# A minibinder for a bacterial nucleotidyltransferase domain

The starting design is a three-helix minibinder of 67 residues with no reliably predicted position on its target, a bacterial polymerase beta nucleotidyltransferase domain-containing protein. All structures and effects on binding described here are computed rather than measured.

Target sequence: MYKRKLSDMDKKEFINTISDIICLKKDMMFAYIFGSFISKDEFNDIDIGVYINDIEEGTILKYELELECELEAIIRIPVDVRIINNAPISFVYNILRNKVLILDNDKDLRSDFEGLIYKKYFDIQYLRNEYLREIVNAAI

Starting design: SEEAILKYKRKLAKKLIKYIDELPPPDLKYYYFVVYGIDPSKAKAISLSDEEKEKIKKELEKFLEEN

This is the structural model for those sequences.
């Protein structure tokens, strides 16, 4: 178990270094840091969510691993990259609740994406509550 | 080198285990590379049942324990 502690200043320096590297990726539209690195005193790795223009199925895992290896070679801390274009709604919603935006190459695209995630998340919560109410009513 | 390939396979295995329910079938075929040494481009991308995904996770976990 690799629990790490860094000062806020040191964390900011790692964030800036990551941002400097990924800003060179022309296909990356925006990116967030999330997870224990930003939310807790101790963390195992740095979690990065990325939105990639024109990403294709079959290339997702390769892209994520290559970027992880590139970043780890420089910062010497384990990195977990997740392409979020089509990630589960609840996973992305939890990112959006507590994240640091580290790249934003298309503000309108990012705003539309975030808005769609919030809409879909709350629509799912409504449908789940409706279903549970129907189950309770049927059991009576 | 064999050491470099093994390191890459270990990283792939950990990622496949973590995201087995989120990755599309074309990306899941990397499991064939980790477990059987088969070029992913030669494997067919197939949709997997929950039972098949659980079996694959067990095989990947065994790979990590043994390598």
């Amino acid at each position: 178990m690799y629990k790490r502690k860094l000062s806020d200043m040191d964390k900011k320096e790692f964030i800036n270094t990551i941002s400097d590297i990924i800003c060179l990726k022309k296909d990356m539209m925006f990116a967030y840091i999330f997870g224990s690195f930003i939310s807790k005193d101790e963390f195992n790795d740095i979690d990065i969510g990325v939105y990639i223009n024109d990403i294709e199925e079959g290339t997702i895992l390769k892209y994520e691993l290559e970027l992880e290896c590139e970043l780890e070679a420089i910062i010497r801390i384990p990195v977990d990259v997740r392409i979020i274009n089509n990630a589960p709604i609840s996973f992305v919603y939890n990112i959006l609740r507590n994240k640091v935006l580290i790249l934003d190459n298309d503000k309108d695209l990012r705003s539309d994406f975030e808005g769609l995630i919030y809409k879909k998340y709350f629509d799912i919560q409504y449908l789940r509550n409706e279903y549970l109410r129907e189950i309770v009513n049927a059991a009576i | 080198s064999e050491e470099a390939i093994l390191k890459y396979k270990r990283k792939l295995a950990k990622k496949l285990i973590k995201y087995i329910d989120e990755l599309p079938p074309p990306d899941l075929k990397y499991y064939y590379f980790v477990v059987y040494g088969i070029d992913p481009s030669k494997a067919k991308a197939i949709s997997l049942s929950d039972e098949e995904k659980e079996k694959i996770k067990k095989e990947l976990e065994k790979f990590l324990e043994e390598n």

Each step makes replacements in the running best, initially the starting design. Residues belong to the binder unless marked as the target's.

## Helices 1 and 2 and the loops

Problem 1. What does the loop replacement S47E do?

Solution. The modelled interface is essentially unchanged. The new glutamate finds no lasting partner on the target and is not kept.

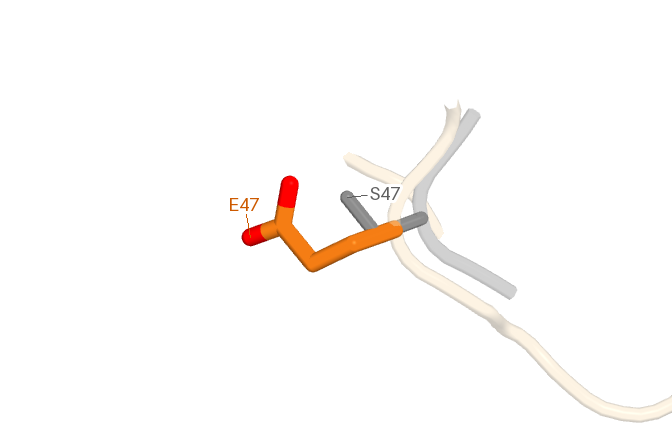
S47E, with the old side chain gray and the new one orange; target residues, blue in close-ups, are too distant to appear here. In every panel, a dashed line is a polar contact in that particular model; the discussion ignores those that don't recur across predictions.

Problem 2. What follows from K11R+Y19R+L23I+P26N, running from helix 1 into helix 2?

Solution. The modelled interface holds about level, so the starting design stays. R11 lies against target L65 and C69 and forms salt bridges with target E68 and E72. R19 pairs with target E64 but rests against the like-charged target R82. I23 grazes target L61, and N26 has no stable contact. Plausible contacts alone do not guarantee a gain.

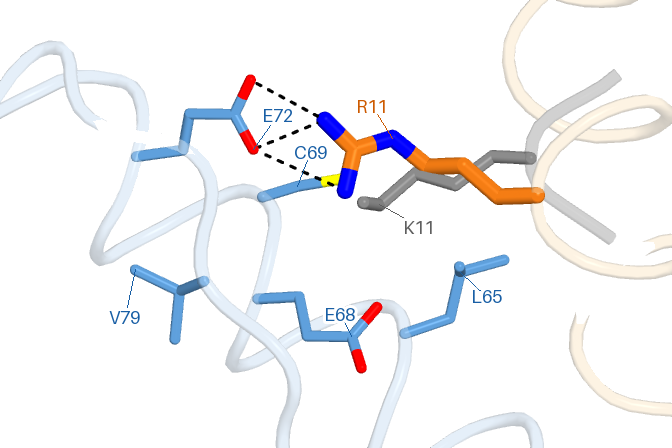
K11R with target L65, E68, C69 and E72.

Problem 3. How does L23M, in the loop after helix 1, fare?

Solution. The modelled interface deteriorates. Methionine is more flexible than leucine, but neither design is placed reliably enough for contacts to explain the loss.

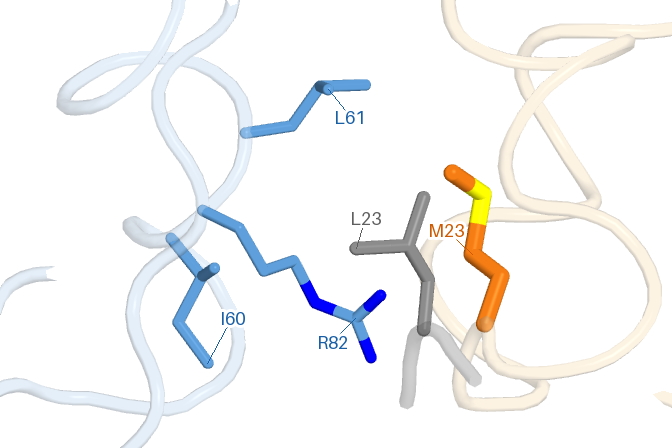
L23M with target I60, L61 and R82.

Problem 4. What about F33N in helix 2?

Solution. Again the modelled interface deteriorates, and placement remains uncertain. Trading an aromatic ring for a small polar group might disturb the binder's own packing.

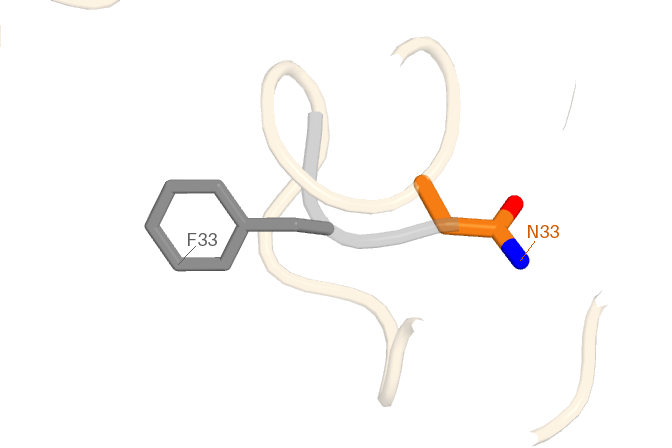
F33N, with no target residue near enough to draw.

Problem 5. What does K15R+E22K+P24S+Y30E do across the first two helices and their connecting loop?

Solution. The modelled interface deteriorates. With no dependable arrangement before or after, the loss cannot be traced to a particular contact or replacement.

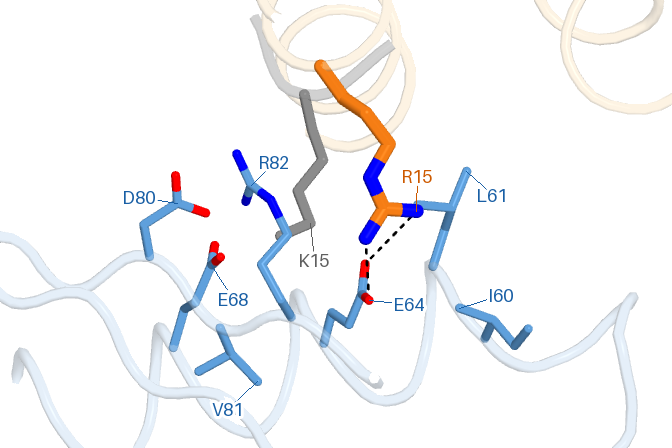
K15R with target residues including E64, E68 and D80.

Problem 6. In the same region, how does Y19R+L23I+Y31W fare?

Solution. The modelled interface improves greatly, and this becomes the running best. R19 forms a salt bridge with target E64 while lying against target R82, despite the positive charge on both arginines. I23 brushes target L61, and the broad ring of W31 settles against target L61 and K62.

Step 2 also contained Y19R+L23I, which suggests that tryptophan adds useful nonpolar packing. However, that step carried K11R+P26N too, so W31's contribution is not isolated.

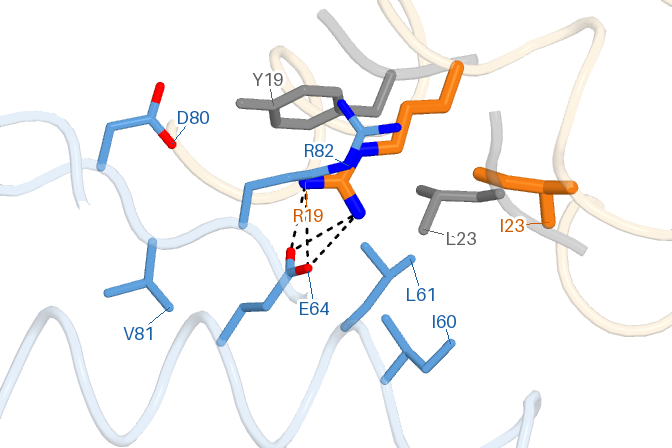
Y19R+L23I with target residues including L61, E64 and R82.

Problem 7. What follows from K11R+D27N+W31Y+S47E, spanning both helices and a loop?

Solution. The modelled interface deteriorates. Y31 loses the tryptophan's packing. R11 keeps the salt bridges to target E68 and E72 but lacks lysine's hydrogen bond to the backbone of target V79. K7 also parts from target E72, and P24 from target E57. New hydrogen bonds, from N27 to target E57 and from K29 and Y30 to target G58, apparently fail to compensate.

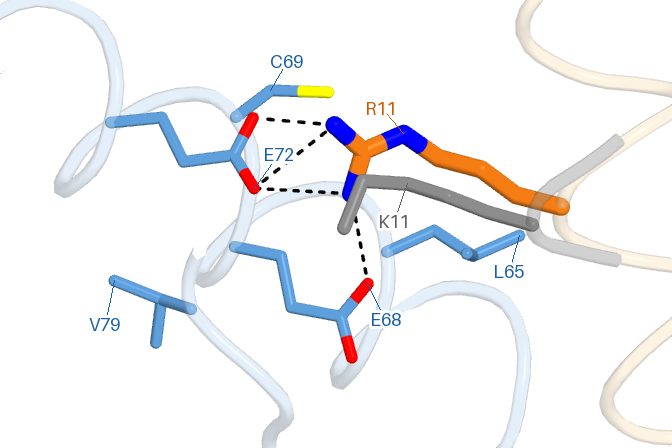
K11R with target L65, E68, E72 and V79.

## The end of helix 1 and its neighbours

Problem 8. What does E22W in helix 1 do?

Solution. The modelled interface deteriorates. E22 forms a salt bridge with target R82 and touches target P88. Tryptophan covers target A87 and P88 but gives up the charge pair, a likely cost. Contacts shift along the helix too: K11 and K15 gain packing, while K7 loses target E72 and L12 loses target L65.

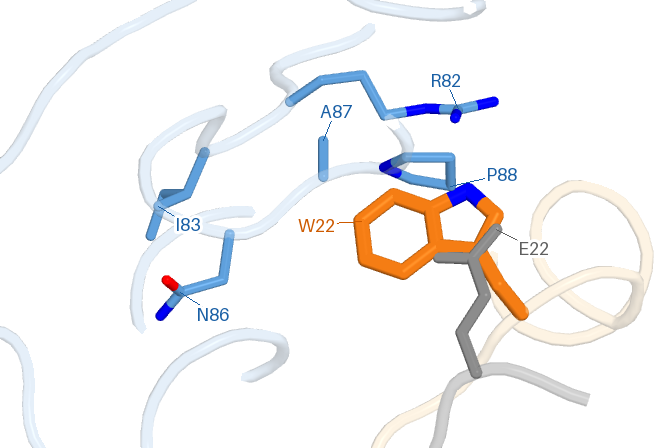
E22W with target R82, A87 and P88.

Problem 9. How does R19K, one turn earlier, fare?

Solution. The modelled interface deteriorates sharply, and the binder no longer has a reliable placement. Positive charge alone is evidently insufficient. Arginine's longer reach and flat end group may let it pair with target E64 while stacking against target R82.

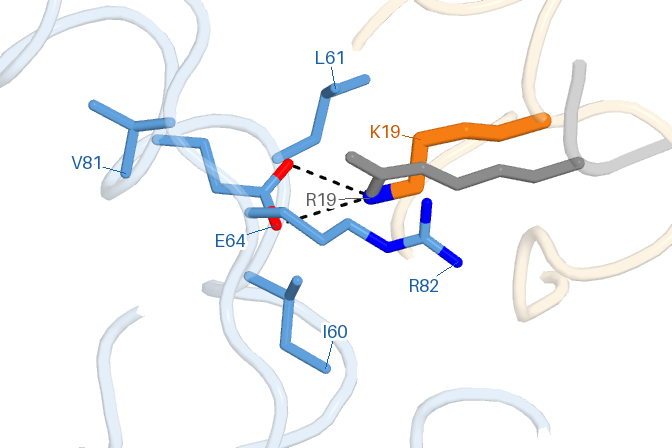
R19K with target L61, E64 and R82.

Problem 10. What about P24K+D27N+W31D+A45V, in helix 2 and the loops?

Solution. Here the modelled interface deteriorates severely, leaving no well-defined arrangement. The step removes both the proline resting on target E57 and the tryptophan covering target L61 and K62. Charged side chains may suit these packing roles poorly, though no replacement is isolated.

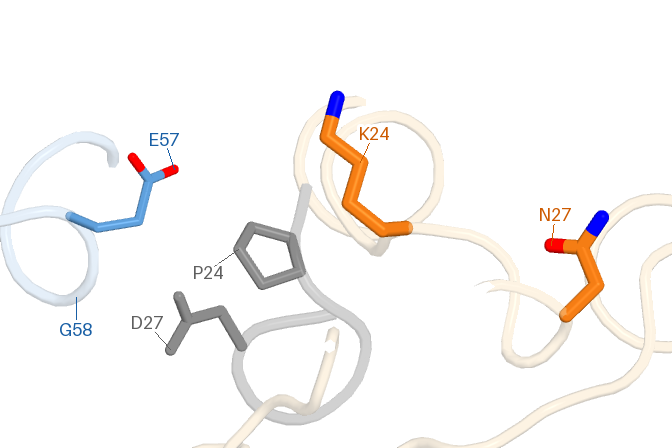
P24K+D27N laid onto the earlier pose, with target E57 and G58.

Problem 11. What does R19P do in helix 1?

Solution. The modelled interface deteriorates greatly, and placement becomes uncertain. Proline cannot form the salt bridge to target E64. Lacking a backbone amide hydrogen, it may also distort the helix.

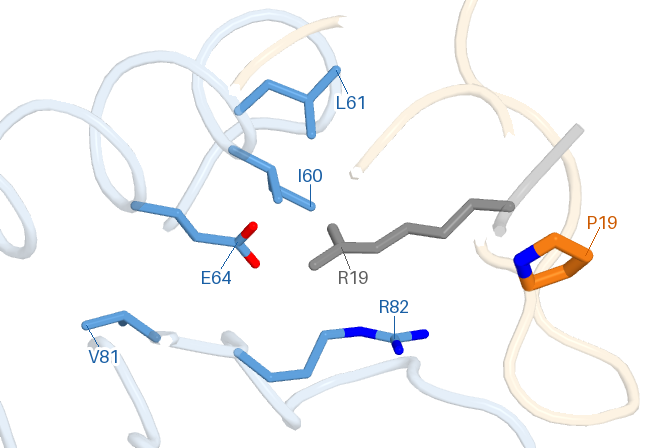
R19P laid onto the earlier pose, with target L61, E64 and R82.

Problem 12. How does R19N+I23L+P24H, in helix 1 and the following loop, fare?

Solution. The modelled interface deteriorates steeply, with no dependable placement. Asparagine is neutral and probably too short to take over arginine's contacts with target E64 and R82. That fits steps 9 and 11, although the loop replacements may contribute.

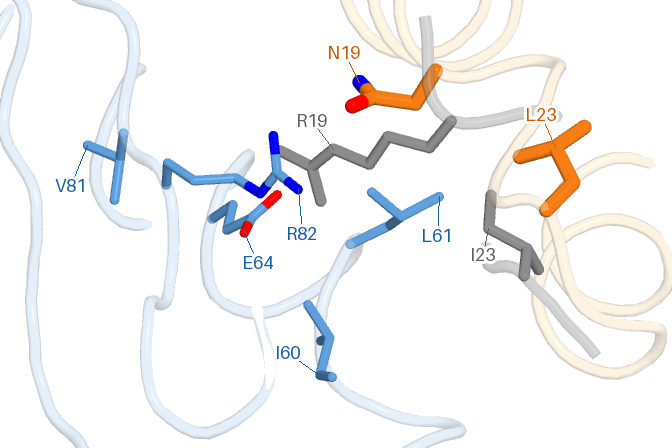
R19N+I23L with target L61, E64 and R82.

## Along the face of helix 1

Problem 13. What follows from K7Y, early in helix 1?

Solution. The modelled interface improves, and Y7 joins the running best. Lysine's salt bridge to target E72 gives way to a tyrosine that both hydrogen-bonds to that glutamate and lies against it. Keeping a polar link while adding contact surface probably explains the gain.

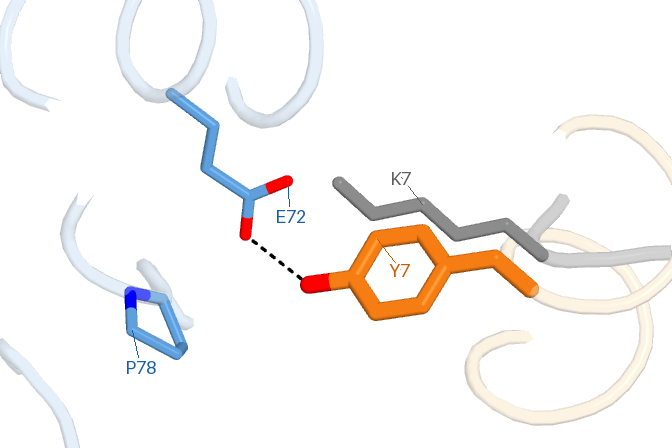
K7Y with target E72 and P78.

Problem 14. What does Y7K+R19Y+W31Y+E61K, spread over all three helices, do?

Solution. The modelled interface deteriorates drastically. Positions 7, 19 and 31 revert to their starting residues, and placement is again uncertain. Losing their contacts is a likelier cause than replacing the binder's E61, which has no lasting target partner.

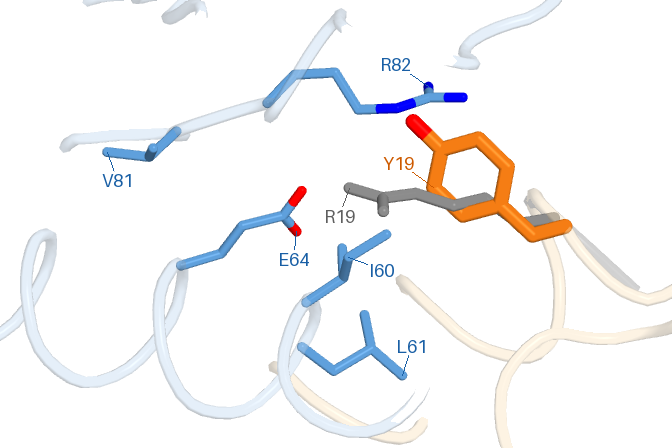
R19Y laid onto the earlier pose, with target L61, E64 and R82.

Problem 15. What about L12E+E22D+D27G, in helices 1 and 2?

Solution. The modelled interface deteriorates greatly and loses its defined arrangement. L12E puts a charge where leucine meets the hydrophobic target L65, E22D shortens the reach toward target R82, and glycine may loosen helix 2. Any of these could be responsible.

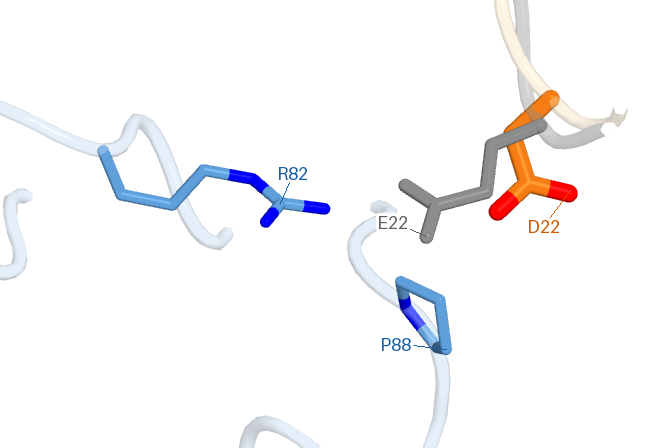
E22D laid onto the earlier pose, with target R82 and P88.

Problem 16. How does K15L, midway along helix 1, fare?

Solution. With this one replacement the modelled interface deteriorates severely, and reliable placement is lost. K15 lies across target L61 and L65, forms salt bridges with target E64 and E68, and hydrogen-bonds to the backbone of target V81. Leucine can offer only the nonpolar part, so the charged tip appears crucial.

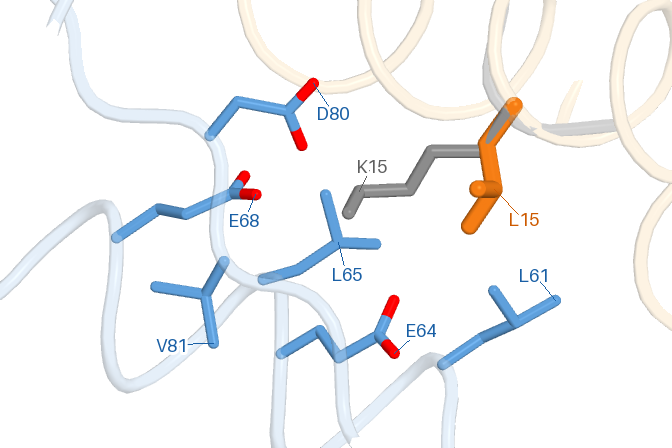
K15L laid onto the earlier pose, with target L61, E64, L65, E68 and V81.

Problem 17. What does Y7N+Y8L+K15Y do in the same helix?

Solution. The modelled interface deteriorates sharply, leaving the binder's position unresolved. Both Y7 and Y8 hydrogen-bond to target E72 in the running best, and Y8 also rests on target C69. Their removal may matter, but step 16 suggests that losing K15 could suffice.

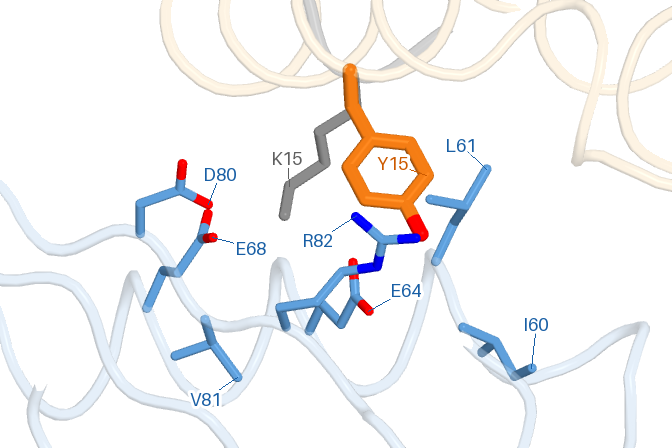
K15Y laid onto the earlier pose, with target E64, E68, D80 and V81.

## Helix 2 and the start of helix 1

Problem 18. What follows from Y7K+D27I+K29L?

Solution. The modelled interface stays much the same, and the running best stands. K7 regains its salt bridge to target E72, while K11 loses its packing against target E68. I27 removes a negative charge near target E57 and sits against target E57 and G58; L29 has no lasting contact. Given step 13, a gain in helix 2 may offset the loss of Y7.

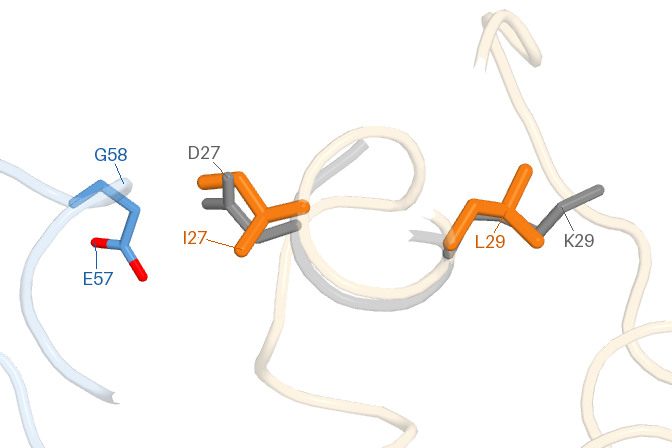
D27I+K29L with target E57 and G58.

Problem 19. How does E3K+D27N+K29I+Y36L fare?

Solution. The modelled interface improves, and all four replacements are kept. N27 only skims target E57 and G58, but its neutral amide plausibly relieves the repulsion between D27 and target E57. Positions 3, 29 and 36 have no persistent target contacts before or after. Still, D27N is never tested alone, and it also appears in steps 7 and 10, where the modelled interface deteriorates.

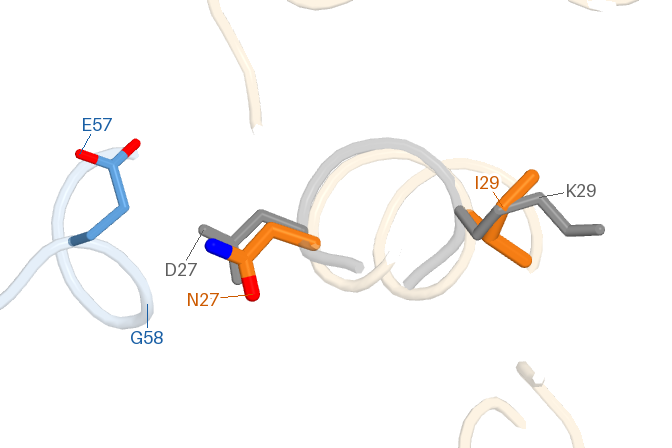
D27N+K29I with target E57 and G58.

## The whole interface

The best design overall comes from step 19 and carries E3K+K7Y+Y19R+L23I+D27N+K29I+Y31W+Y36L. Its modelled interface improves greatly on the start and is confidently predicted.

Final design: SEKAILYYKRKLAKKLIKRIDEIPPPNLIYWYFVVLGIDPSKAKAISLSDEEKEKIKKELEKFLEEN

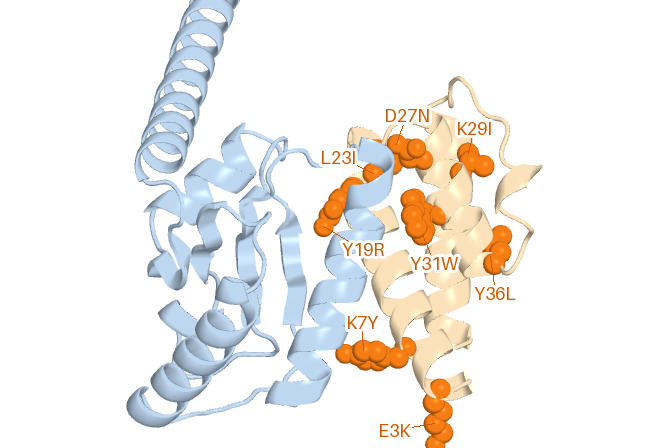
The final complex, with the target pale blue, the binder pale orange and side chains that differ from the start as orange spheres.

The predictions favor a helix that covers the target's L61 and L65 while pairing with the surrounding charges. Lysine suits position 15, where it reaches target E64, E68 and D80 and the backbone of target V81 in the final design. Position 19 favors arginine against target E64 and R82, position 22 glutamate opposite target R82, and position 7 tyrosine against target E72.

Other preferences rest on contacts and combined replacements: tyrosine at 8, lysine at 11 for target E68 and E72, nonpolar L12 and P24, tryptophan at 31 over target L61 and K62, and a neutral residue at 27.

The predictions disfavor removing the charge at 15, exchanging R19 even for lysine, and trading the salt bridge at 22 for bulk. More tentatively, they argue against charged side chains at packing positions 12, 24 and 31, and against an acidic one beside target E57.